# Substitutions in a minibinder for a phosphatidylethanolamine-binding protein

The starting design is a 66-residue minibinder that lays two helices against phosphatidylethanolamine-binding protein from Mycolicibacterium.

Target sequence: MPIVGKLLRRFRAGAHRSPLTAPEYAGADTIDITSSAFDDGGAIPQKYAGSAVGDNVSPPLRWSGVPAPTRQLALVIDDIDVPGPKPLMHTIALIEADRRSLDEGELNPGAAGVRFVKAFGDSYVGPAPIRGHGPHHYRFQLFALDQPVPDDVTDHKGFLAALAGHVLARGALTGTYER

Starting design: SSEEKEREIEEAKQQVEMFLELIEEIKEEIKKMGEEDRREYIELYIILVILSIPLIIIIIIMRRRQ

Co-folded model of the target and the binder:
């Protein structure tokens, strides 16, 4: 099946096509988000890859630089290298504003203080790039919001509408995965 | 083995789900594009549809063996 990925190699969305590049999502570049499992720009261990590839366990995450007036955090995980018109949002998680870390595996449907909005996944969906397509870059993007995303927002389009104009700060950690 | 076949079925399902999502996004973006940009995404759309077919067939065949 690597032939499938090789045929698609020239098709890559690119970070610039993310709707989150628009001015209404601008915020201070104060958030520093890291993982103890991989360095920024480094390879994501197989353990954290999707269920057909790895164990579909979310990586441990830690962050700082959250502004004092923050009312909620939003974590958006996307794949910028899918063969499509824009990055594929894997996961959208809404997190309590006083949190500064997530343990390994904590992005699951039962997690306390975490609410998921439907993206490609209903919760954490790890890397599963097409075989032979080349390396894919996954962004763990954290947004500090000046108001919570309303409880009746259930999908990524509603999430983007709710986020617009409400981002105080943002930051990202990038990992790679290739098959 | 039975575990290897279940993993292959799960991989095929995940691939189909991803392709269907990309196909839907392409359909939405094509409405916004000029003719030259549209051509490239129509190619991608066609390729993704064609590649989905054997994956769906594999899922059906492997499920029937259970």
């Amino acid at each position: 099946m690597p032939i499938v990925g090789k045929l698609l190699r020239r098709f890559r969305a690119g970070a610039h096509r993310s709707p989150l590049t628009a001015p209404e999502y601008a915020g201070a570049d104060t958030i520093d988000i890291t993982s103890s499992a991989f360095d920024d720009g480094g390879a994501i261990p197989q353990k954290y890859a999707g269920s057909a590839v790895g164990d579909n366990v979310s990586p441990p995450l830690r962050w700082s630089g959250v502004p004092a007036p923050t009312r909620q955090l939003a974590l958006v995980i996307d794949d910028i290298d899918v063969p499509g018109p824009k990055p594929l949002m894997h996961t959208i998680a809404l997190i309590e504003a006083d949190r500064r870390s997530l343990d390994e595996g904590e992005l699951n449907p039962g997690a306390a203080g975490v609410r998921f909005v439907k993206a490609f996944g209903d919760s954490y969906v790890g890397p599963a790039p097409i075989r032979g397509h080349g390396p894919h870059h996954y962004r763990f993007q954290l947004f500090a919001l000046d108001q919570p995303v309303p409880d009746d927002v259930t999908d990524h389009k509603g999430f983007l509408a709710a986020l617009a104009g409400h981002v105080l700060a943002r930051g990202a950690l990038t990992g790679t995965y290739e098959r | 083995s039975s575990e290897e076949k279940e993993r292959e079925i799960e991989e095929a399902k995940q691939q189909v789900e991803m392709f269907l999502e990309l196909i839907e996004e392409i359909k939405e973006e094509i409405k916004k594009m000029g003719e030259e940009d549209r051509r490239e995404y129509i190619e991608l759309y066609i390729i993704l549809v064609i590649l989905s077919i054997p994956l769906i067939i594999i899922i059906i065949i492997m499920r029937r063996r259970q």

Binder helix 1 runs across the target's loops, meeting V82, P83, P85, F120 and I130, with salt bridges toward either end. Helix 2 mainly covers target V4, L8 and F11. None of these binders has been made or assayed, so all structures and outcomes are computed predictions.

## F19→L

What happens when leucine replaces this aromatic residue in helix 1?

Result: Predicted affinity is lower. F19 reaches target V4 and I130, whereas leucine only grazes I130. The larger ring probably helps span these nonpolar residues.

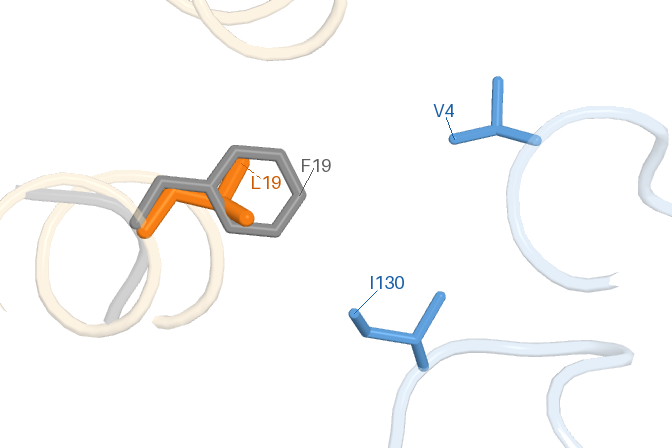
F19→L near target V4 and I130, with the old side chain gray, the new one orange and target residues blue. These views use one predicted model apiece and draw its polar contacts as dashes; the discussion ignores those that don't recur across predictions.

## P54→A

Does exchanging a proline in helix 2 for alanine matter?

Result: The substitution is expected to enhance affinity, and this design becomes the parent. Neither residue touches the target consistently, though binder E29 gains a salt bridge to target K86. Proline interrupts helical hydrogen bonding, so alanine may help by steadying the helix.

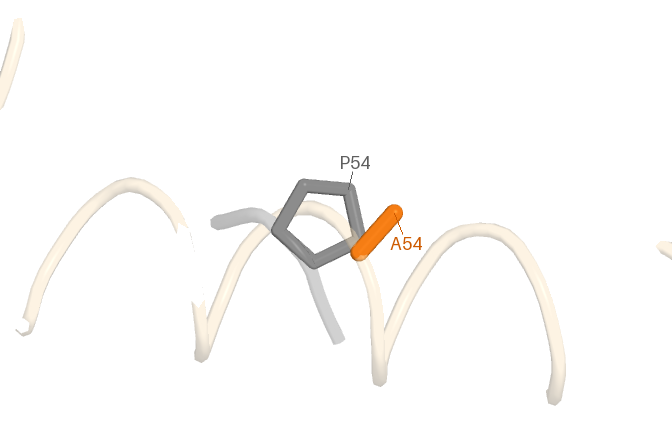
P54→A, with no target residue close enough to show.

## E29→Y

How does tyrosine fare in place of this helix 1 glutamate?

Result: It is predicted to destabilize the complex greatly. Tyrosine still meets target P85 but cannot form the salt bridge to target K86, and some helix 2 contacts also disappear. A negative charge appears useful here.

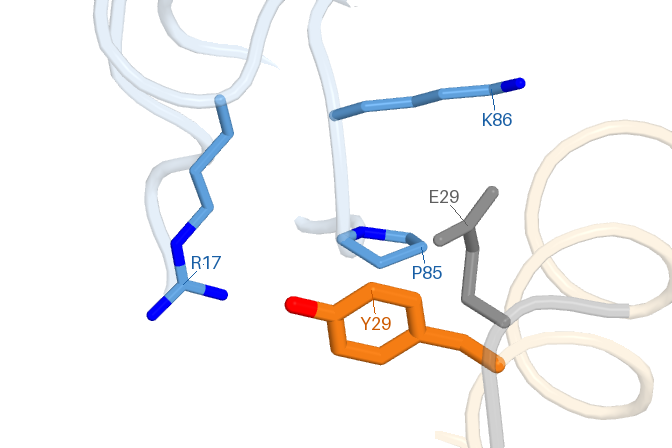
E29→Y beside target R17, P85 and K86.

## L22→M

What if this helix 1 leucine becomes methionine?

Result: Predicted affinity falls sharply. Methionine keeps contact with target V82 and P83 and adds G84, while binder Q14 loses its hydrogen bond to target S51 and binder Y41 its packing against target R17. Branched leucine may fit this loop better than a longer, more flexible chain.

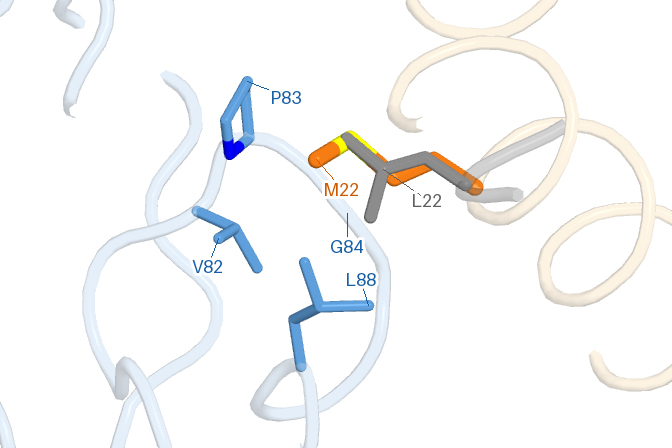
L22→M with target V82, P83, G84 and L88.

## Q14→K/Y41→W/M62→E

What comes of changing both helices together?

Result: The combination is predicted to be very harmful. In helix 1, K14 lacks glutamine's hydrogen bond to target S51. In helix 2, W41 lies against target R17, G84 and P85 but loses tyrosine's hydrogen bond to R17. Position 62 has no lasting contact either way. The lost bonds may contribute, but no single substitution can be blamed.

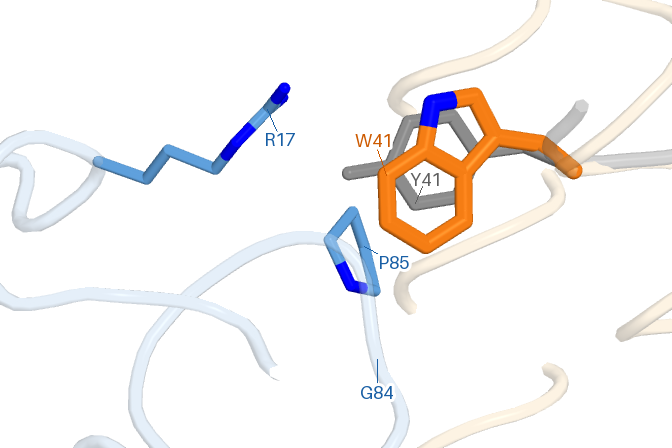
Y41→W with target R17, G84 and P85.

## E25→D

What does shortening this acidic side chain in helix 1 do?

Result: Predicted affinity is higher, and D25 is carried forward. Both residues rest against target P85 and K86. Elsewhere, binder E17 and E29 gain packing with target F120 and K86 respectively, while binder I47 loses it with target F11. The shorter acid may let helix 1 settle more snugly.

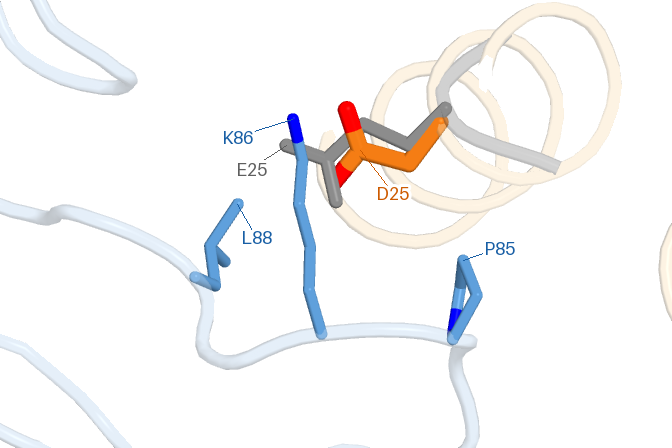
E25→D near target P85, K86 and L88.

## Q14→S

How does serine compare with glutamine here in helix 1?

Result: The substitution is predicted to be harmless, with no real gain, so the parent stays. The hydrogen bond to target S51 disappears, and serine merely brushes target A128. That bond seems dispensable, although renewed contact between binder I47 and target F11 may compensate.

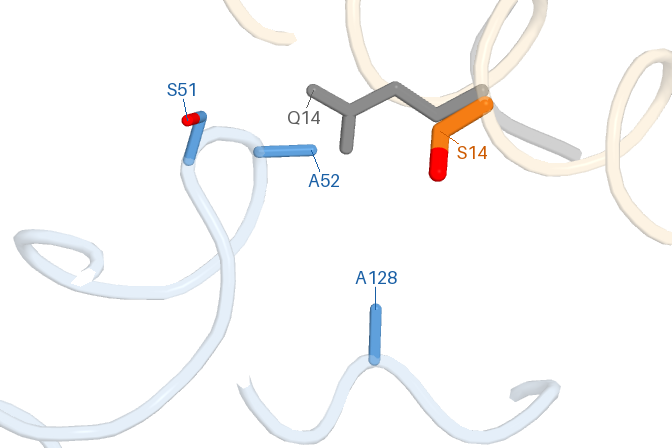
Q14→S with target S51, A52 and A128.

## D25→G

What if position 25 has no side chain?

Result: Glycine is expected to reduce affinity. Aspartate's contacts with target P85 and K86 dwindle to a faint touch on P85. A short side chain seems preferable to none, and glycine may also loosen the helix.

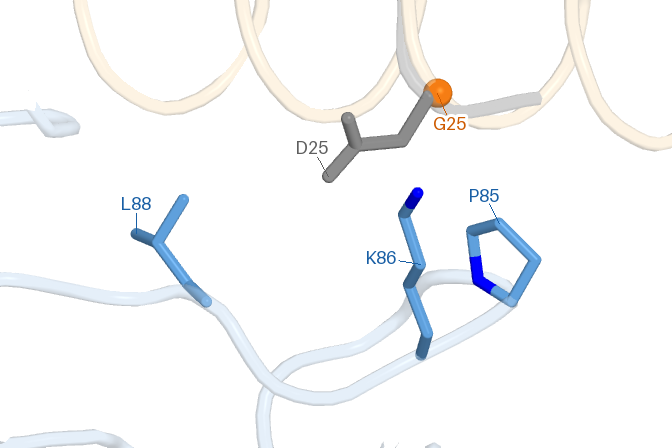
D25→G beside target P85, K86 and L88.

## I50→A

Does trimming this helix 2 isoleucine have an effect?

Result: Predicted affinity is essentially unchanged, and the parent keeps I50. Neither side chain engages the target steadily, which probably explains the tolerance.

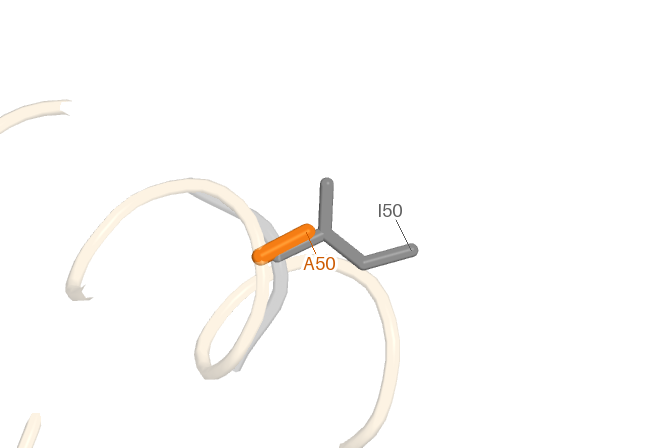
I50→A, with no target residue near enough to draw.

## L51→K

What does a positive charge do at this helix 2 position?

Result: Lysine is predicted to destabilize the complex severely. Leucine contacts target V4 and L8, but lysine retains only V4. Salt bridges also rearrange, with binder E29 moving from target K86 to R17. Placing a charge against this hydrophobic patch is probably costly.

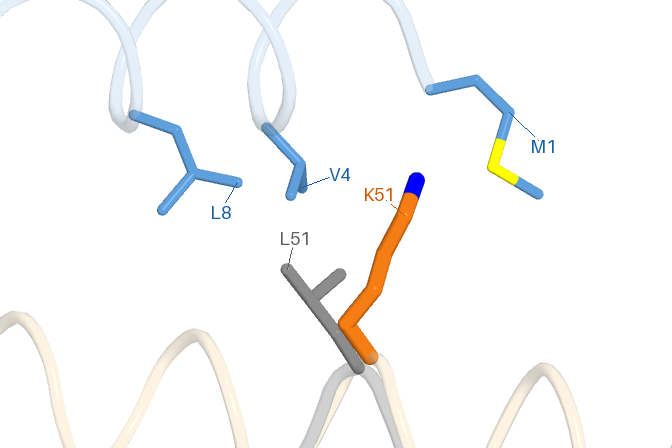
L51→K with target M1, V4 and L8.

## L44→M

How does methionine compare with this leucine in helix 2?

Result: Predicted affinity is much lower. Methionine keeps target F11 and P83 and adds G84, but binder F19 loses target L8 and binder E29 loses target K86. As at position 22, the longer chain may disturb the surrounding fit despite touching more of the target.

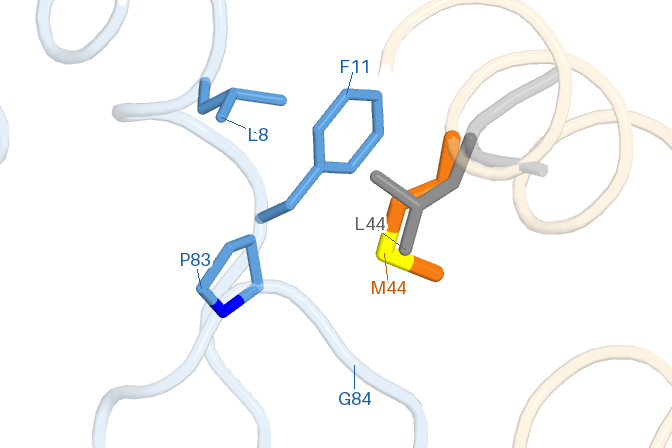
L44→M among target L8, F11, P83 and G84.

## L51→E

What about a negative charge at position 51?

Result: Glutamate is expected to reduce affinity. Like lysine, it keeps target V4 and loses L8, suggesting that this patch prefers a nonpolar partner to either charge. The contacts do not explain why lysine fares worse.

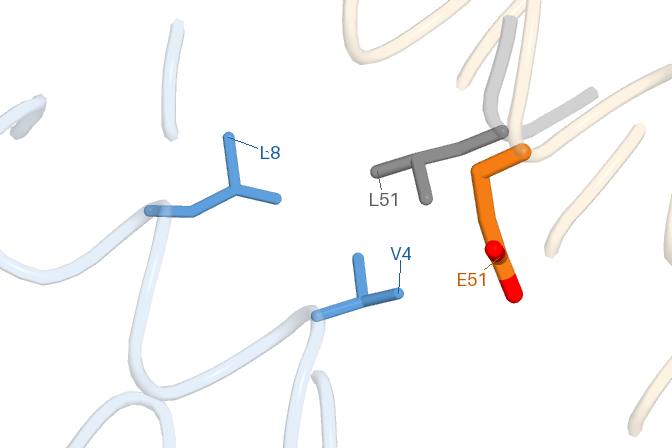
L51→E next to target V4 and L8.

## Q15→I/E43→L/L48→V

What follows when two polar residues turn hydrophobic and a leucine shrinks?

Result: Together they are predicted to be strongly harmful. In helix 1, position 15 loses its faint contact with target I130. In helix 2, L43 cannot form glutamate's salt bridge to target R10, and V48 no longer reaches target L8. This design does not separate their effects.

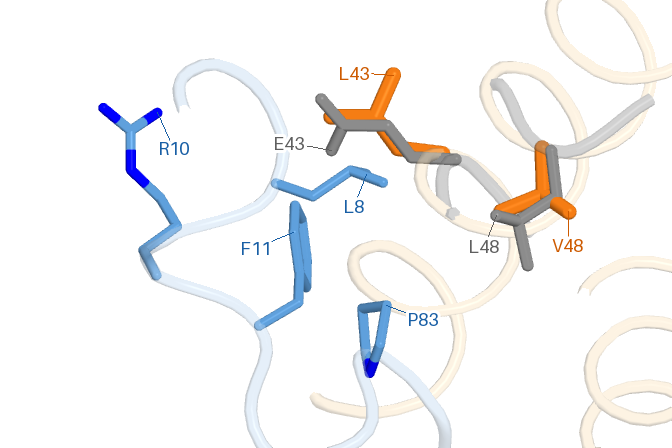
E43→L/L48→V with target L8, R10, F11 and P83.

## E11→D/E40→P/I47→L

How do a shorter acid, a proline and a differently branched side chain act together?

Result: They are predicted to stabilize the complex, and all three enter the parent. In helix 1, D11 preserves contact with target A52 and salt bridges to target R131 and R179, while binder E8 gains a bridge to R131. In helix 2, P40 retains little of glutamate's contact with target F11. L47 nestles against target L7 and L8, whereas isoleucine only skims L8, R10 and F11. Better packing and charge pairing may both contribute, but no substitution is isolated.

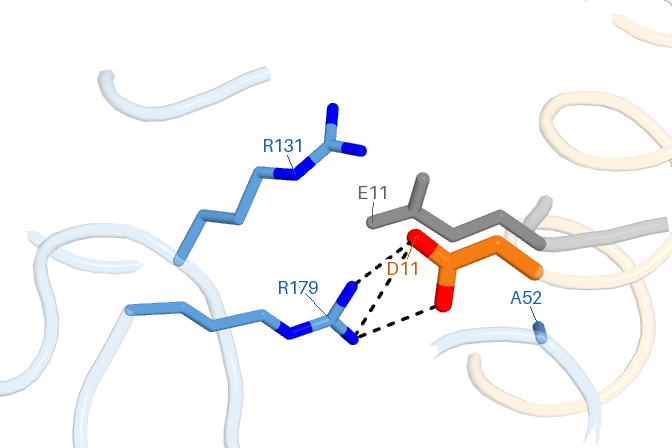
E11→D with target A52, R131 and R179.

## L48→V

What does valine at position 48 do on its own?

Result: Predicted affinity is lower, despite some new polar contacts elsewhere. Leucine sits against target L8, which the shorter valine scarcely reaches. This suggests that valine accounts for some of the loss in Q15→I/E43→L/L48→V.

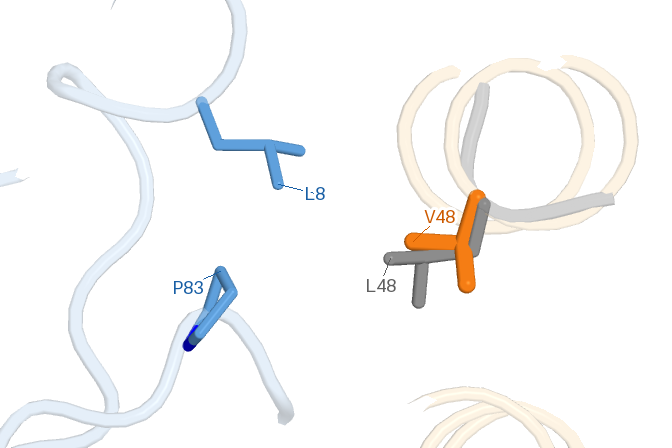
L48→V near target L8 and P83.

## I26→A

What if this helix 1 isoleucine becomes alanine?

Result: The substitution is predicted to be harmful. Contact with target P85 nearly vanishes, and binder E29 loses its salt bridge to target K86. Isoleucine's bulk probably helps seat the helix against the proline ring.

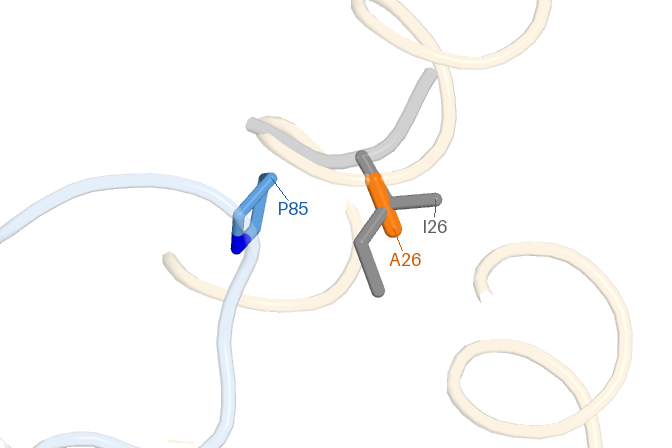
I26→A beside target P85.

## What the predictions favor

The best design carries E11→D/E25→D/E40→P/I47→L/P54→A. Its predicted affinity is far higher than the starting design's, and its interface is modelled with confidence.

Final design: SSEEKEREIEDAKQQVEMFLELIEDIKEEIKKMGEEDRRPYIELYILLVILSIALIIIIIIMRRRQ

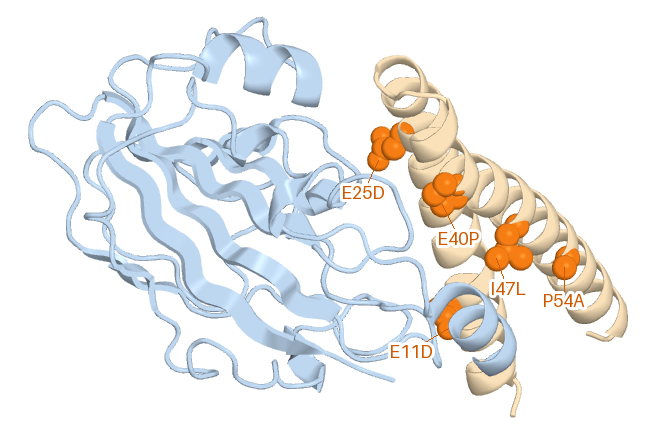
The final complex, with the target pale blue, the binder pale orange and side chains that differ from the start as orange spheres.

The predictions favor a closely fitted hydrophobic center. Binder F19, L47, L48 and L51 cover the target patch of V4, L7 and L8, while binder L22, I26 and L44 meet the target loop from V82 to P85. Around this center they favor acids facing the target's basic residues: D11 toward R131 and R179, and a short D25 and E29 beside K86. Binder E43 pairs with target R10, though its value is not tested alone. Away from the interface, alanine is preferred to proline at 54.

The substitutions to avoid, by these predictions, are smaller side chains at 19, 26 and 48, methionine at 22 or 44, glycine at 25, tyrosine at 29 and either charge at 51.